User: The target is Tim50, a mitochondrial inner membrane translocase subunit from Dictyostelium discoideum. How does the starting antibody Fv sit on it?

Target: PGGKKYTLVIDIDALTEITKTSKYPTLYKRAGLDFFLDHLRKDYEIYLYFNGNIPQNKYEQLQFKIDTNGKYFTGLLYPETGIKERNQFSKKIEMLDRDPSKVIFIDAASPYDHPNVINIGKFKSNSKDKLLIELLPVLESF

Starting design: VH: EVQLVESGGGLVQPGGSLRLSCAASGFTFSSYSMNWVRQAPGKGLEWVSYISSRGSYIYYADSVKGRFTISRDNAKNSLSLQMNSLRDEDTAVYYCARETVEWDSYGMDVWGQGTTVTVSS VL: DIQMTQSPSSVSASVGDRVTITCRASQGISSWLAWYQQKPGKAPKFLIYAASSLQSGVPSRFSGSGSGTDFTLTISSLQPEDFATYYCQQANSFPYTFGGGTKVEIK

Predicted complex (target, then binder):
């Protein structure tokens, strides 16, 4: 399915932070986000994962803010119960009906006990890290 | 003035169909997610269906899944609920309700006055 | 599905009384809970979002608190216009679900 060699599943908290530093909440993108996604979409199916801290009624707005033209993401994943648990996240990956050895998970939280998980930490909008850009050679080497 | 006006309710036999409409005015309809909520006589509120502002996300209560279809026409500022295979338990007042747009605000901030659907043999 | 359990189902109170209504979710819903007021023959009116934030135009005698599974709506000094049925609703995940309602009646 999808016709690409590998699948990337990315926790939204690894890519963005939503903060209330003004009258309205503001979504901040991790440095290099657009470049990262644009380069990887050519060789990867990319799924955005919404954790249980984000109500389902906000998914369309968040997807639009990250991927305005619908170019990056193959689809979305989210917990059915609205409870963020690592086991539920792993089960959602299984529902993609993909070869598990070719699914790479980029996680914001503490490391999972799963061989294809890369933990880059939660993005904080005051961070200047370049972790997304630093991951590109690794992900492109596959 | 922000308003939602439902129409299309009526008396129908079990197995029948009805199409409800909701006319929106006084706000930018295409910026808001919308809901249908129903209330059976003497009972509490029951959520029926949701549609996101662009129509990309649609959800249904299990009790209506496969029988009801929510849709919207943003050019005409209208929300619709196609109800097929109606049952006695679908008898209720049906409300059209607007979802709040703020990131930290969750709920239905504007409601219509409702339209009554009666399913009776 | 997240079940919302509201209590009490009714309360008799006098003008000036403090009224407390509770709502319990069967699973954690963080603070994604709304409260509504409904008078007979009328549509519900939005009171509180995000468990504790008052909707514009709602009198300050209404307050909400709670997080996780246990939530409370309080009317600090009941007024004649507050006799109504109150509903909680979780907005964390679909399907949205409502509590069974609490009817606040004149004593």
């Amino acid at each position: 399915p999808g016709g690409k060699k590998y699948t990337l599943v990315i926790d939204i908290d690894a890519l963005t932070e939503i903060t209330k530093t003004s009258k309205y909440p503001t979504l901040y993108k991790r440095a290099g986000l657009d470049f990262f996604l644009d380069h990887l979409r050519k060789d990867y199916e990319i799924y955005l994962y919404f954790n249980g801290n984000i109500p389902q009624n906000k998914y369309e707005q968040l997807q639009f803010k990250i991927d305005t033209n619908g170019k990056y993401f193959t689809g979305l994943l989210y917990p059915e119960t609205g409870i963020k648990e690592r086991n539920q996240f792993s089960k959602k990956i299984e529902m993609l009906d993909r070869d598990p050895s070719k699914v790479i998970f980029i996680d914001a939280a503490s490391p999972y006990d799963h061989p294809n998980v890369i933990n880059i930490g939660k993005f904080k909008s005051n961070s200047k890290d370049k972790l997304l850009i630093e991951l590109l050679p690794v992900l492109e080497s596959f | 003035e922000v308003q939602l006006v439902e129409s299309g309710g009526g008396l129908v036999q079990p197995g029948g169909s009805l199409r409800l409409s909701c006319a929106a005015s006084g706000f930018t309809f295409s910026s808001y997610s919308m809901n249908w909520v129903r209330q059976a006589p003497g009972k509490g509120l029951e959520w029926v269906s949701y549609i996101s502002s662009r129509g990309s996300y649609i959800y249904y209560a299990d009790s209506v899944k496969g029988r009801f279809t929510i849709s919207r026409d943003n050019a005409k500022n209208s929300l619709s609920l196609q109800m097929n295979s109606l049952r006695d338990e679908d008898t209720a007042v049906y409300y059209c309700a607007r979802e709040t747009v703020e990131w930290d605000s969750y709920g239905m901030d504007v409601w219509g006055q409702g339209t009554t659907v009666t399913v009776s043999s | 599905d997240i079940q919302m359990t509201q209590s009490p189902s009714s309360v008799s109170a006098s003008v000036g009384d403090r009224v407390t209504i509770t709502c319990r979710a069967s699973q954690g819903i963080s603070s994604w809970l709304a409260w509504y007021q409904q008078k007979p023959g009328k549509a519900p009116k939005f009171l509180i979002y995000a468990a504790s934030s008052l909707q514009s135009g709602v009198p300050s005698r209404f307050s909400g608190s709670g997080s996780g599974t246990d939530f409370t709506l309080t009317i600090s000094s009941l007024q004649p216009e507050d006799f109504a049925t109150y509903y909680c609703q979780q907005a964390n995940s679909f399907p949205y679900t409502f509590g069974g309602g609490t009817k606040v009646e004149i004593k």

Advisor: The model cannot place it reliably. Every structure and binding verdict here comes from computation rather than experiment. HC and LC mark the binder's heavy and light chains, and numbering is sequential along each chain.

User: Does combining HC Y50W, R54S and W103Y with LC N92H hurt or help binding?

Advisor: It is predicted to help, and this variant becomes the incumbent, the design to build on and beat. A defined pose emerges, with HC Trp50 against target Asn57 and HC Ser54 hydrogen-bonded to target Glu60. HC Tyr103 rests on target Ile18, Pro25, Lys58 and Leu62, a largely nonpolar patch suited to a ring. LC His92 hydrogen-bonds to the target backbone at Gly52 and Gln56. No single substitution can claim the gain.

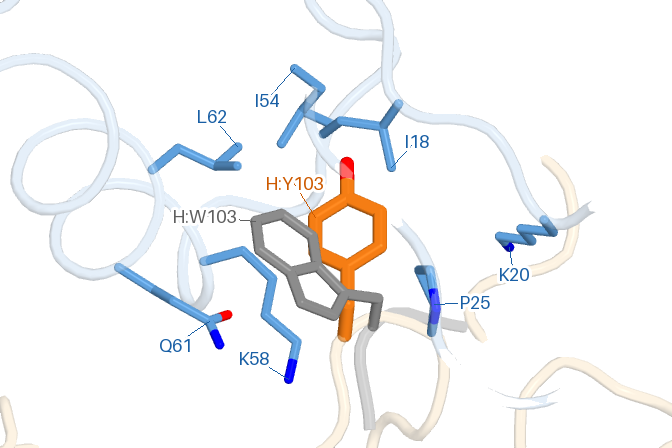
HC W103Y, old side chain gray and new orange, with target Ile18, Pro25, Lys58 and Leu62 among the residues in blue. Dashes in these pictures mark polar contacts in a single prediction; a bond that most other predictions lack is treated as absent in the text.

User: True or false: LC A91Y with H92N would cost some binding.

Advisor: False; predicted binding is retained, though in a different pose. LC Ala91's backbone bond to target Asn57 gives way to tyrosine packing against target Pro55. LC Asn92 bonds to target Gln56 and Asn57 but loses Gly52. These trades seem to balance, and the incumbent stays.

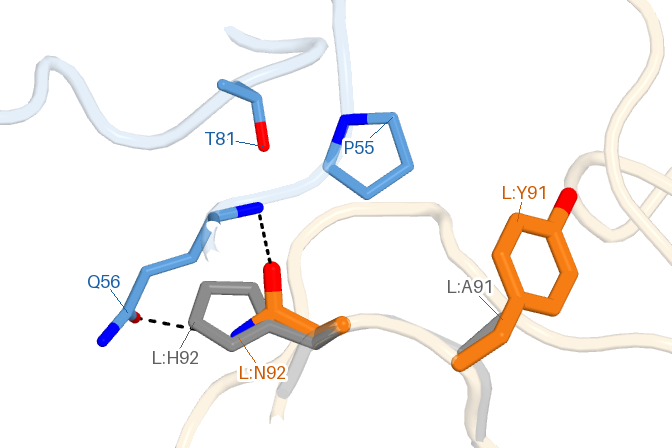
LC A91Y and H92N near target Pro55, Gln56 and Thr81, with the old binder overlaid on the new pose.

User: Should HC Y103F and W50Y with LC H92N bind worse than the incumbent?

Advisor: Yes, it is expected to bind worse and is dropped. With no dependable pose, the former contacts at target Asn57, Gly52 and the Ile18 patch cannot be followed, and the blame cannot be divided.

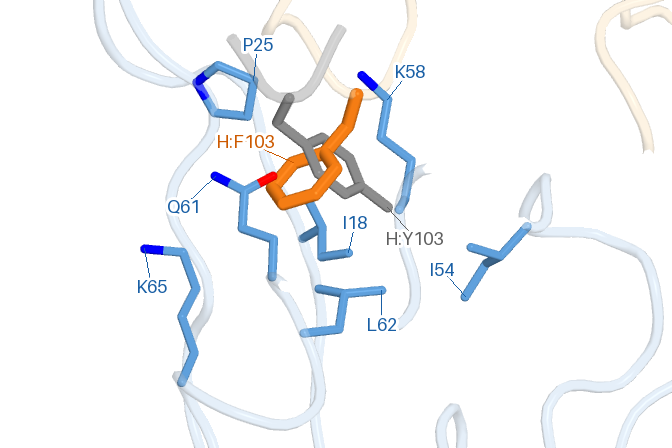
HC Y103F, with target residues including Ile18, Pro25, Lys58 and Leu62.

User: Do HC T100S, E102D and S105A hurt or help?

Advisor: Neither, by the prediction, although the pose becomes uncertain. HC Thr100 and Ser105 only graze target Lys58, and HC Glu102 bonds to it through backbone, so these side chains may matter little. The incumbent remains.

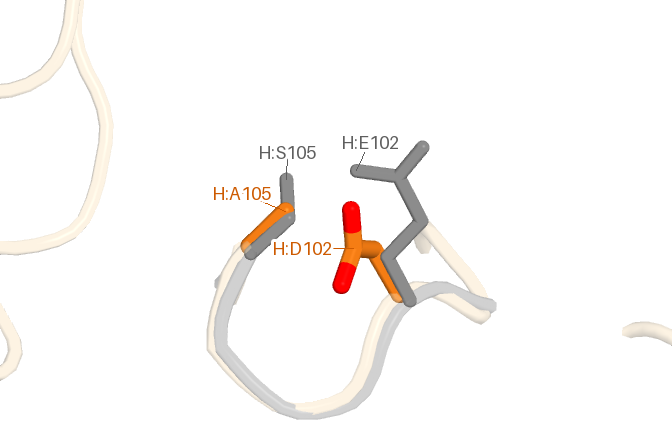
HC E102D and S105A, with the old binder overlaid on the new pose and no target residue near enough to draw.

User: True or false: HC S53Y with LC S30Y would cost binding.

Advisor: False; predicted binding improves, and both are carried forward. HC Tyr53 lies against target Glu60, where serine offers a backbone hydrogen bond. LC Tyr30 covers target Gly52 and Asn53, where serine has no lasting contact. Together the broad rings plausibly outweigh a lost hydrogen bond between HC Glu99 and target Asn57.

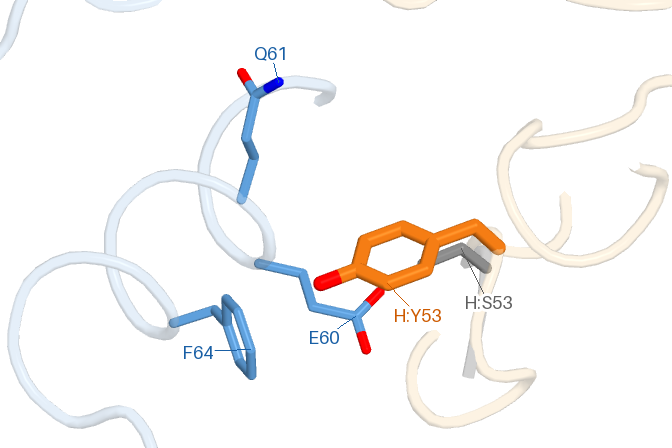
HC S53Y beside target Glu60, Gln61 and Phe64.

User: Should the HC S54N variant bind worse than the incumbent?

Advisor: Yes, modelled binding is weaker, so serine stays. Either residue hydrogen-bonds to target Glu60, but with asparagine, HC Tyr53 stops packing there and LC Ala91 loses its bond to target Asn57. New contacts from HC Glu99 and Val101 to target Asn57 and Lys58 apparently fall short of compensating. The larger side chain may unsettle the surrounding fit.

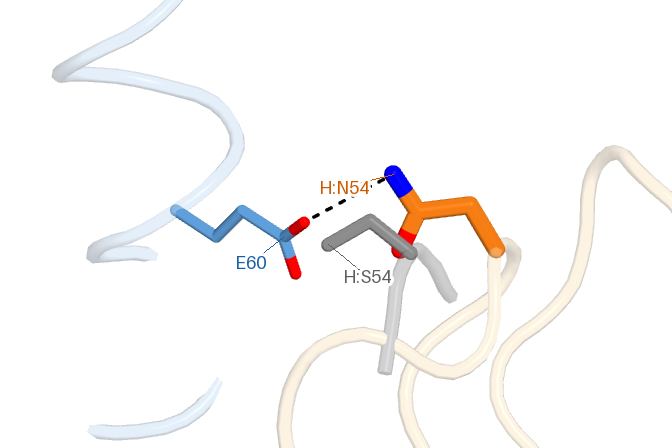
HC S54N beside target Glu60.

User: Do HC W50Y and Y53S with LC H92N hurt or help?

Advisor: They hurt predicted binding severely and are discarded. They replace the rings that meet target Asn57, Glu60 and Gly52, and the model no longer finds a convincing placement. Disturbing several supports at once is a plausible cause.

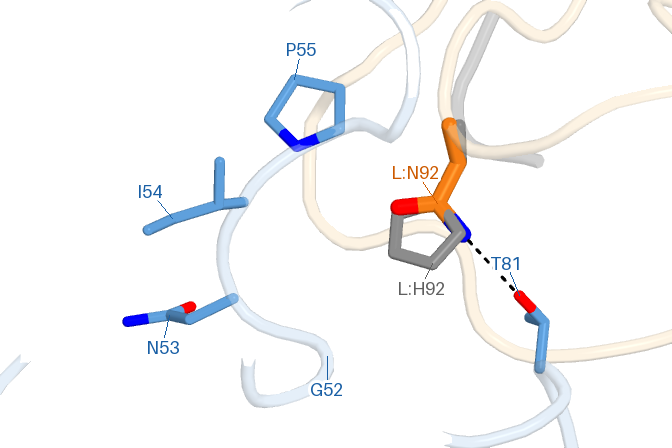
LC H92N near target Gly52, Asn53, Ile54, Pro55 and Thr81.

User: True or false: HC Y103W alone would cost binding.

Advisor: False; computed binding is about the same. Tryptophan covers target Ile18, Pro25, Lys58 and Leu62 as tyrosine does, suggesting that either large aromatic suits the patch. LC Tyr30 also reaches target Gly82 and Ile83, without evident benefit. The incumbent is unchanged.

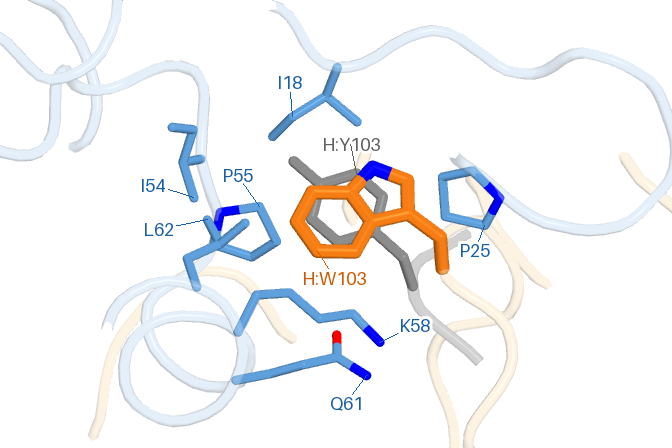
HC Y103W, with target residues including Ile18, Pro25, Lys58 and Leu62.

User: Should HC Y103W paired with LC S93R bind worse than the incumbent?

Advisor: No, it is predicted to bind better and becomes the incumbent. HC Trp103 keeps the same patch. Where LC Ser93 merely brushes target Gln56 and Thr81, the longer arginine lies along Gln56 and hydrogen-bonds to the backbone of target Ile54. LC His92 also gains packing against target Pro55. Since Y103W alone is neutral, S93R likely supplies the gain, at least alongside that tryptophan.

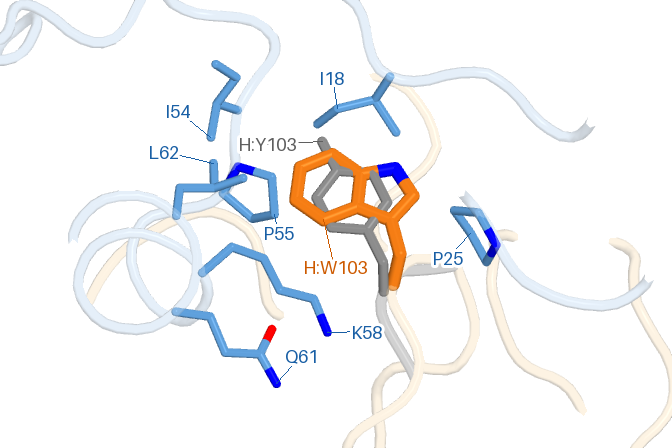
HC Y103W amid target Ile18, Pro25, Ile54, Lys58 and Leu62.

User: Do HC S33H and V101T hurt or help?

Advisor: Neither, according to the model, so they are left out. HC His33 bonds to the backbone of target Asn57, whereas serine has no stable partner. HC Thr101 replaces valine's faint contacts at target Lys58 and Gln61 with a backbone bond to Gln61. The new bonds may only repay the cost of displacing water.

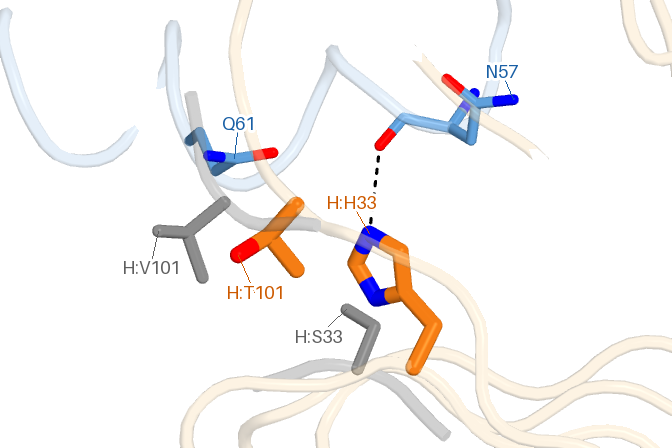
HC S33H and V101T with target Asn57 and Gln61.

User: True or false: HC V101T with LC H92N would cost binding.

Advisor: True, predicted binding falls, and the incumbent stands. HC Thr101 only skims target Lys58. LC Asn92 keeps the backbone bond to target Gln56 but lacks histidine's contacts with Gly52 and Pro55. The salt bridge from HC Asp104 to target Lys20 also goes, as does packing by LC Gln27 and Arg93. Added packing by HC Trp103 and Tyr106 seems insufficient to offset this.

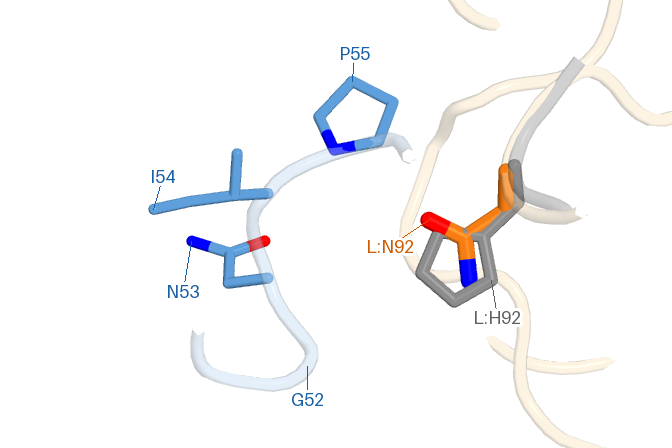
LC H92N beside target Gly52, Asn53, Ile54 and Pro55.

User: Should HC Y53Q with LC A91M and F94L bind worse than the incumbent?

Advisor: Yes, far worse in the prediction, and it is rejected. HC Gln53 has a backbone bond to target Glu60 in place of ring packing. Target Asn57 loses its bond from LC position 91, where methionine just grazes target Pro55, and its packing from LC position 94 and HC Trp50. LC Leu94 still holds target Gln56, but HC Tyr59 lets go of it, and HC Tyr57 leaves target Glu60. The aromatic enclosure appears to loosen, though no one substitution can be blamed.

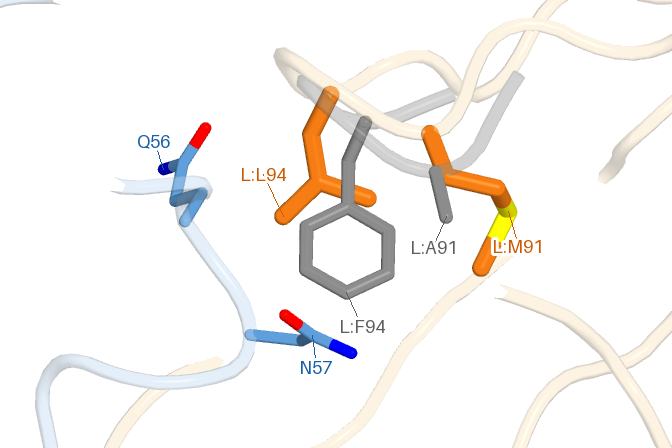
LC A91M and F94L with target Gln56 and Asn57.

User: Do HC E102D and Y106F with LC H92N hurt or help?

Advisor: Neither; expected binding is similar, and the incumbent stays. HC Asp102 preserves the backbone bond to target Lys58, and neither ring at HC position 106 engages the target consistently. LC Asn92 again gives up target Gly52 and Pro55, and the Lys20 salt bridge goes. New contacts from HC Trp103 to target Lys20 and LC Tyr30 to target Asn53 may compensate.

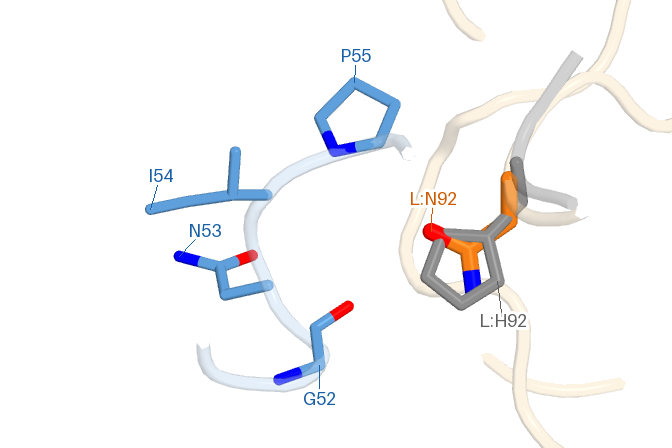
LC H92N with target Gly52, Asn53, Ile54 and Pro55.

User: True or false: LC A91Y alone would cost binding.

Advisor: False; modelled binding holds without improving, so alanine stays. Tyrosine exchanges the backbone bond to target Asn57 for glancing contacts with Pro55, Gln56 and Asn57. The Lys20 salt bridge and LC His92's packing disappear, perhaps balanced by fresh contacts at target Ile54, Lys58 and Thr81.

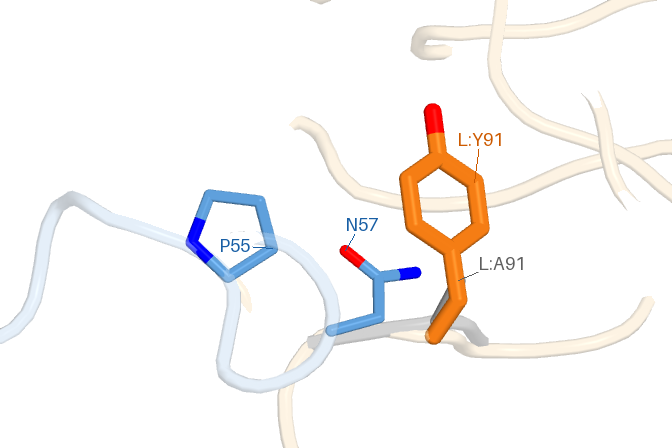
LC A91Y beside target Pro55 and Asn57.

User: Which design comes out best?

Advisor: The best carries HC Y50W, S53Y and R54S with LC S30Y, N92H and S93R: VH: EVQLVESGGGLVQPGGSLRLSCAASGFTFSSYSMNWVRQAPGKGLEWVSWISYSGSYIYYADSVKGRFTISRDNAKNSLSLQMNSLRDEDTAVYYCARETVEWDSYGMDVWGQGTTVTVSS VL: DIQMTQSPSSVSASVGDRVTITCRASQGIYSWLAWYQQKPGKAPKFLIYAASSLQSGVPSRFSGSGSGTDFTLTISSLQPEDFATYYCQQAHRFPYTFGGGTKVEIK

It is predicted to bind far better than the start, with moderate confidence in the interface.

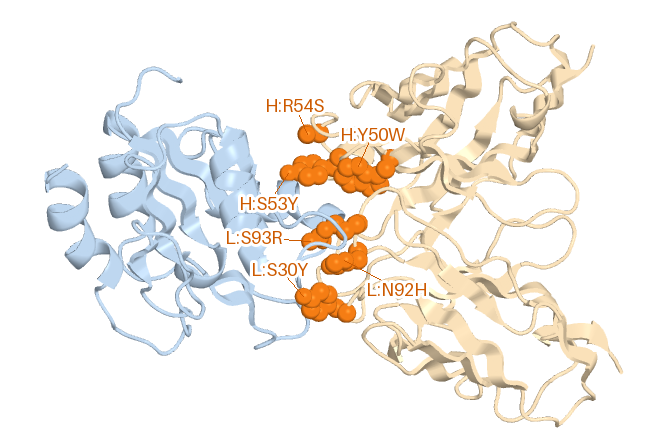
The final complex, target pale blue and binder pale orange, with side chains that differ from the start as orange spheres.

User: What does this target want from a binder?

Advisor: The predictions favor aromatics around the target helix bearing Gln56, Asn57 and Glu60. HC Trp50, Tyr53 and Tyr57 and LC Phe94 provide packing, while HC Tyr59 and LC Tyr96 add hydrogen bonds. Small hydroxyl side chains, HC Ser52 and Ser54, suit target Glu60, and the Ile18 patch takes tryptophan or tyrosine at HC position 103. Along target Gly52 to Gln56, the favored set is LC Tyr30, Trp32, His92 and Arg93, combining packing with bonds to the target backbone, though the histidine is sometimes dispensable.

The predictions argue against asparagine at HC position 54 and against replacing several interface rings together. Extra bulk at LC position 91 brings no computed gain, and added hydrogen bonds do not guarantee one.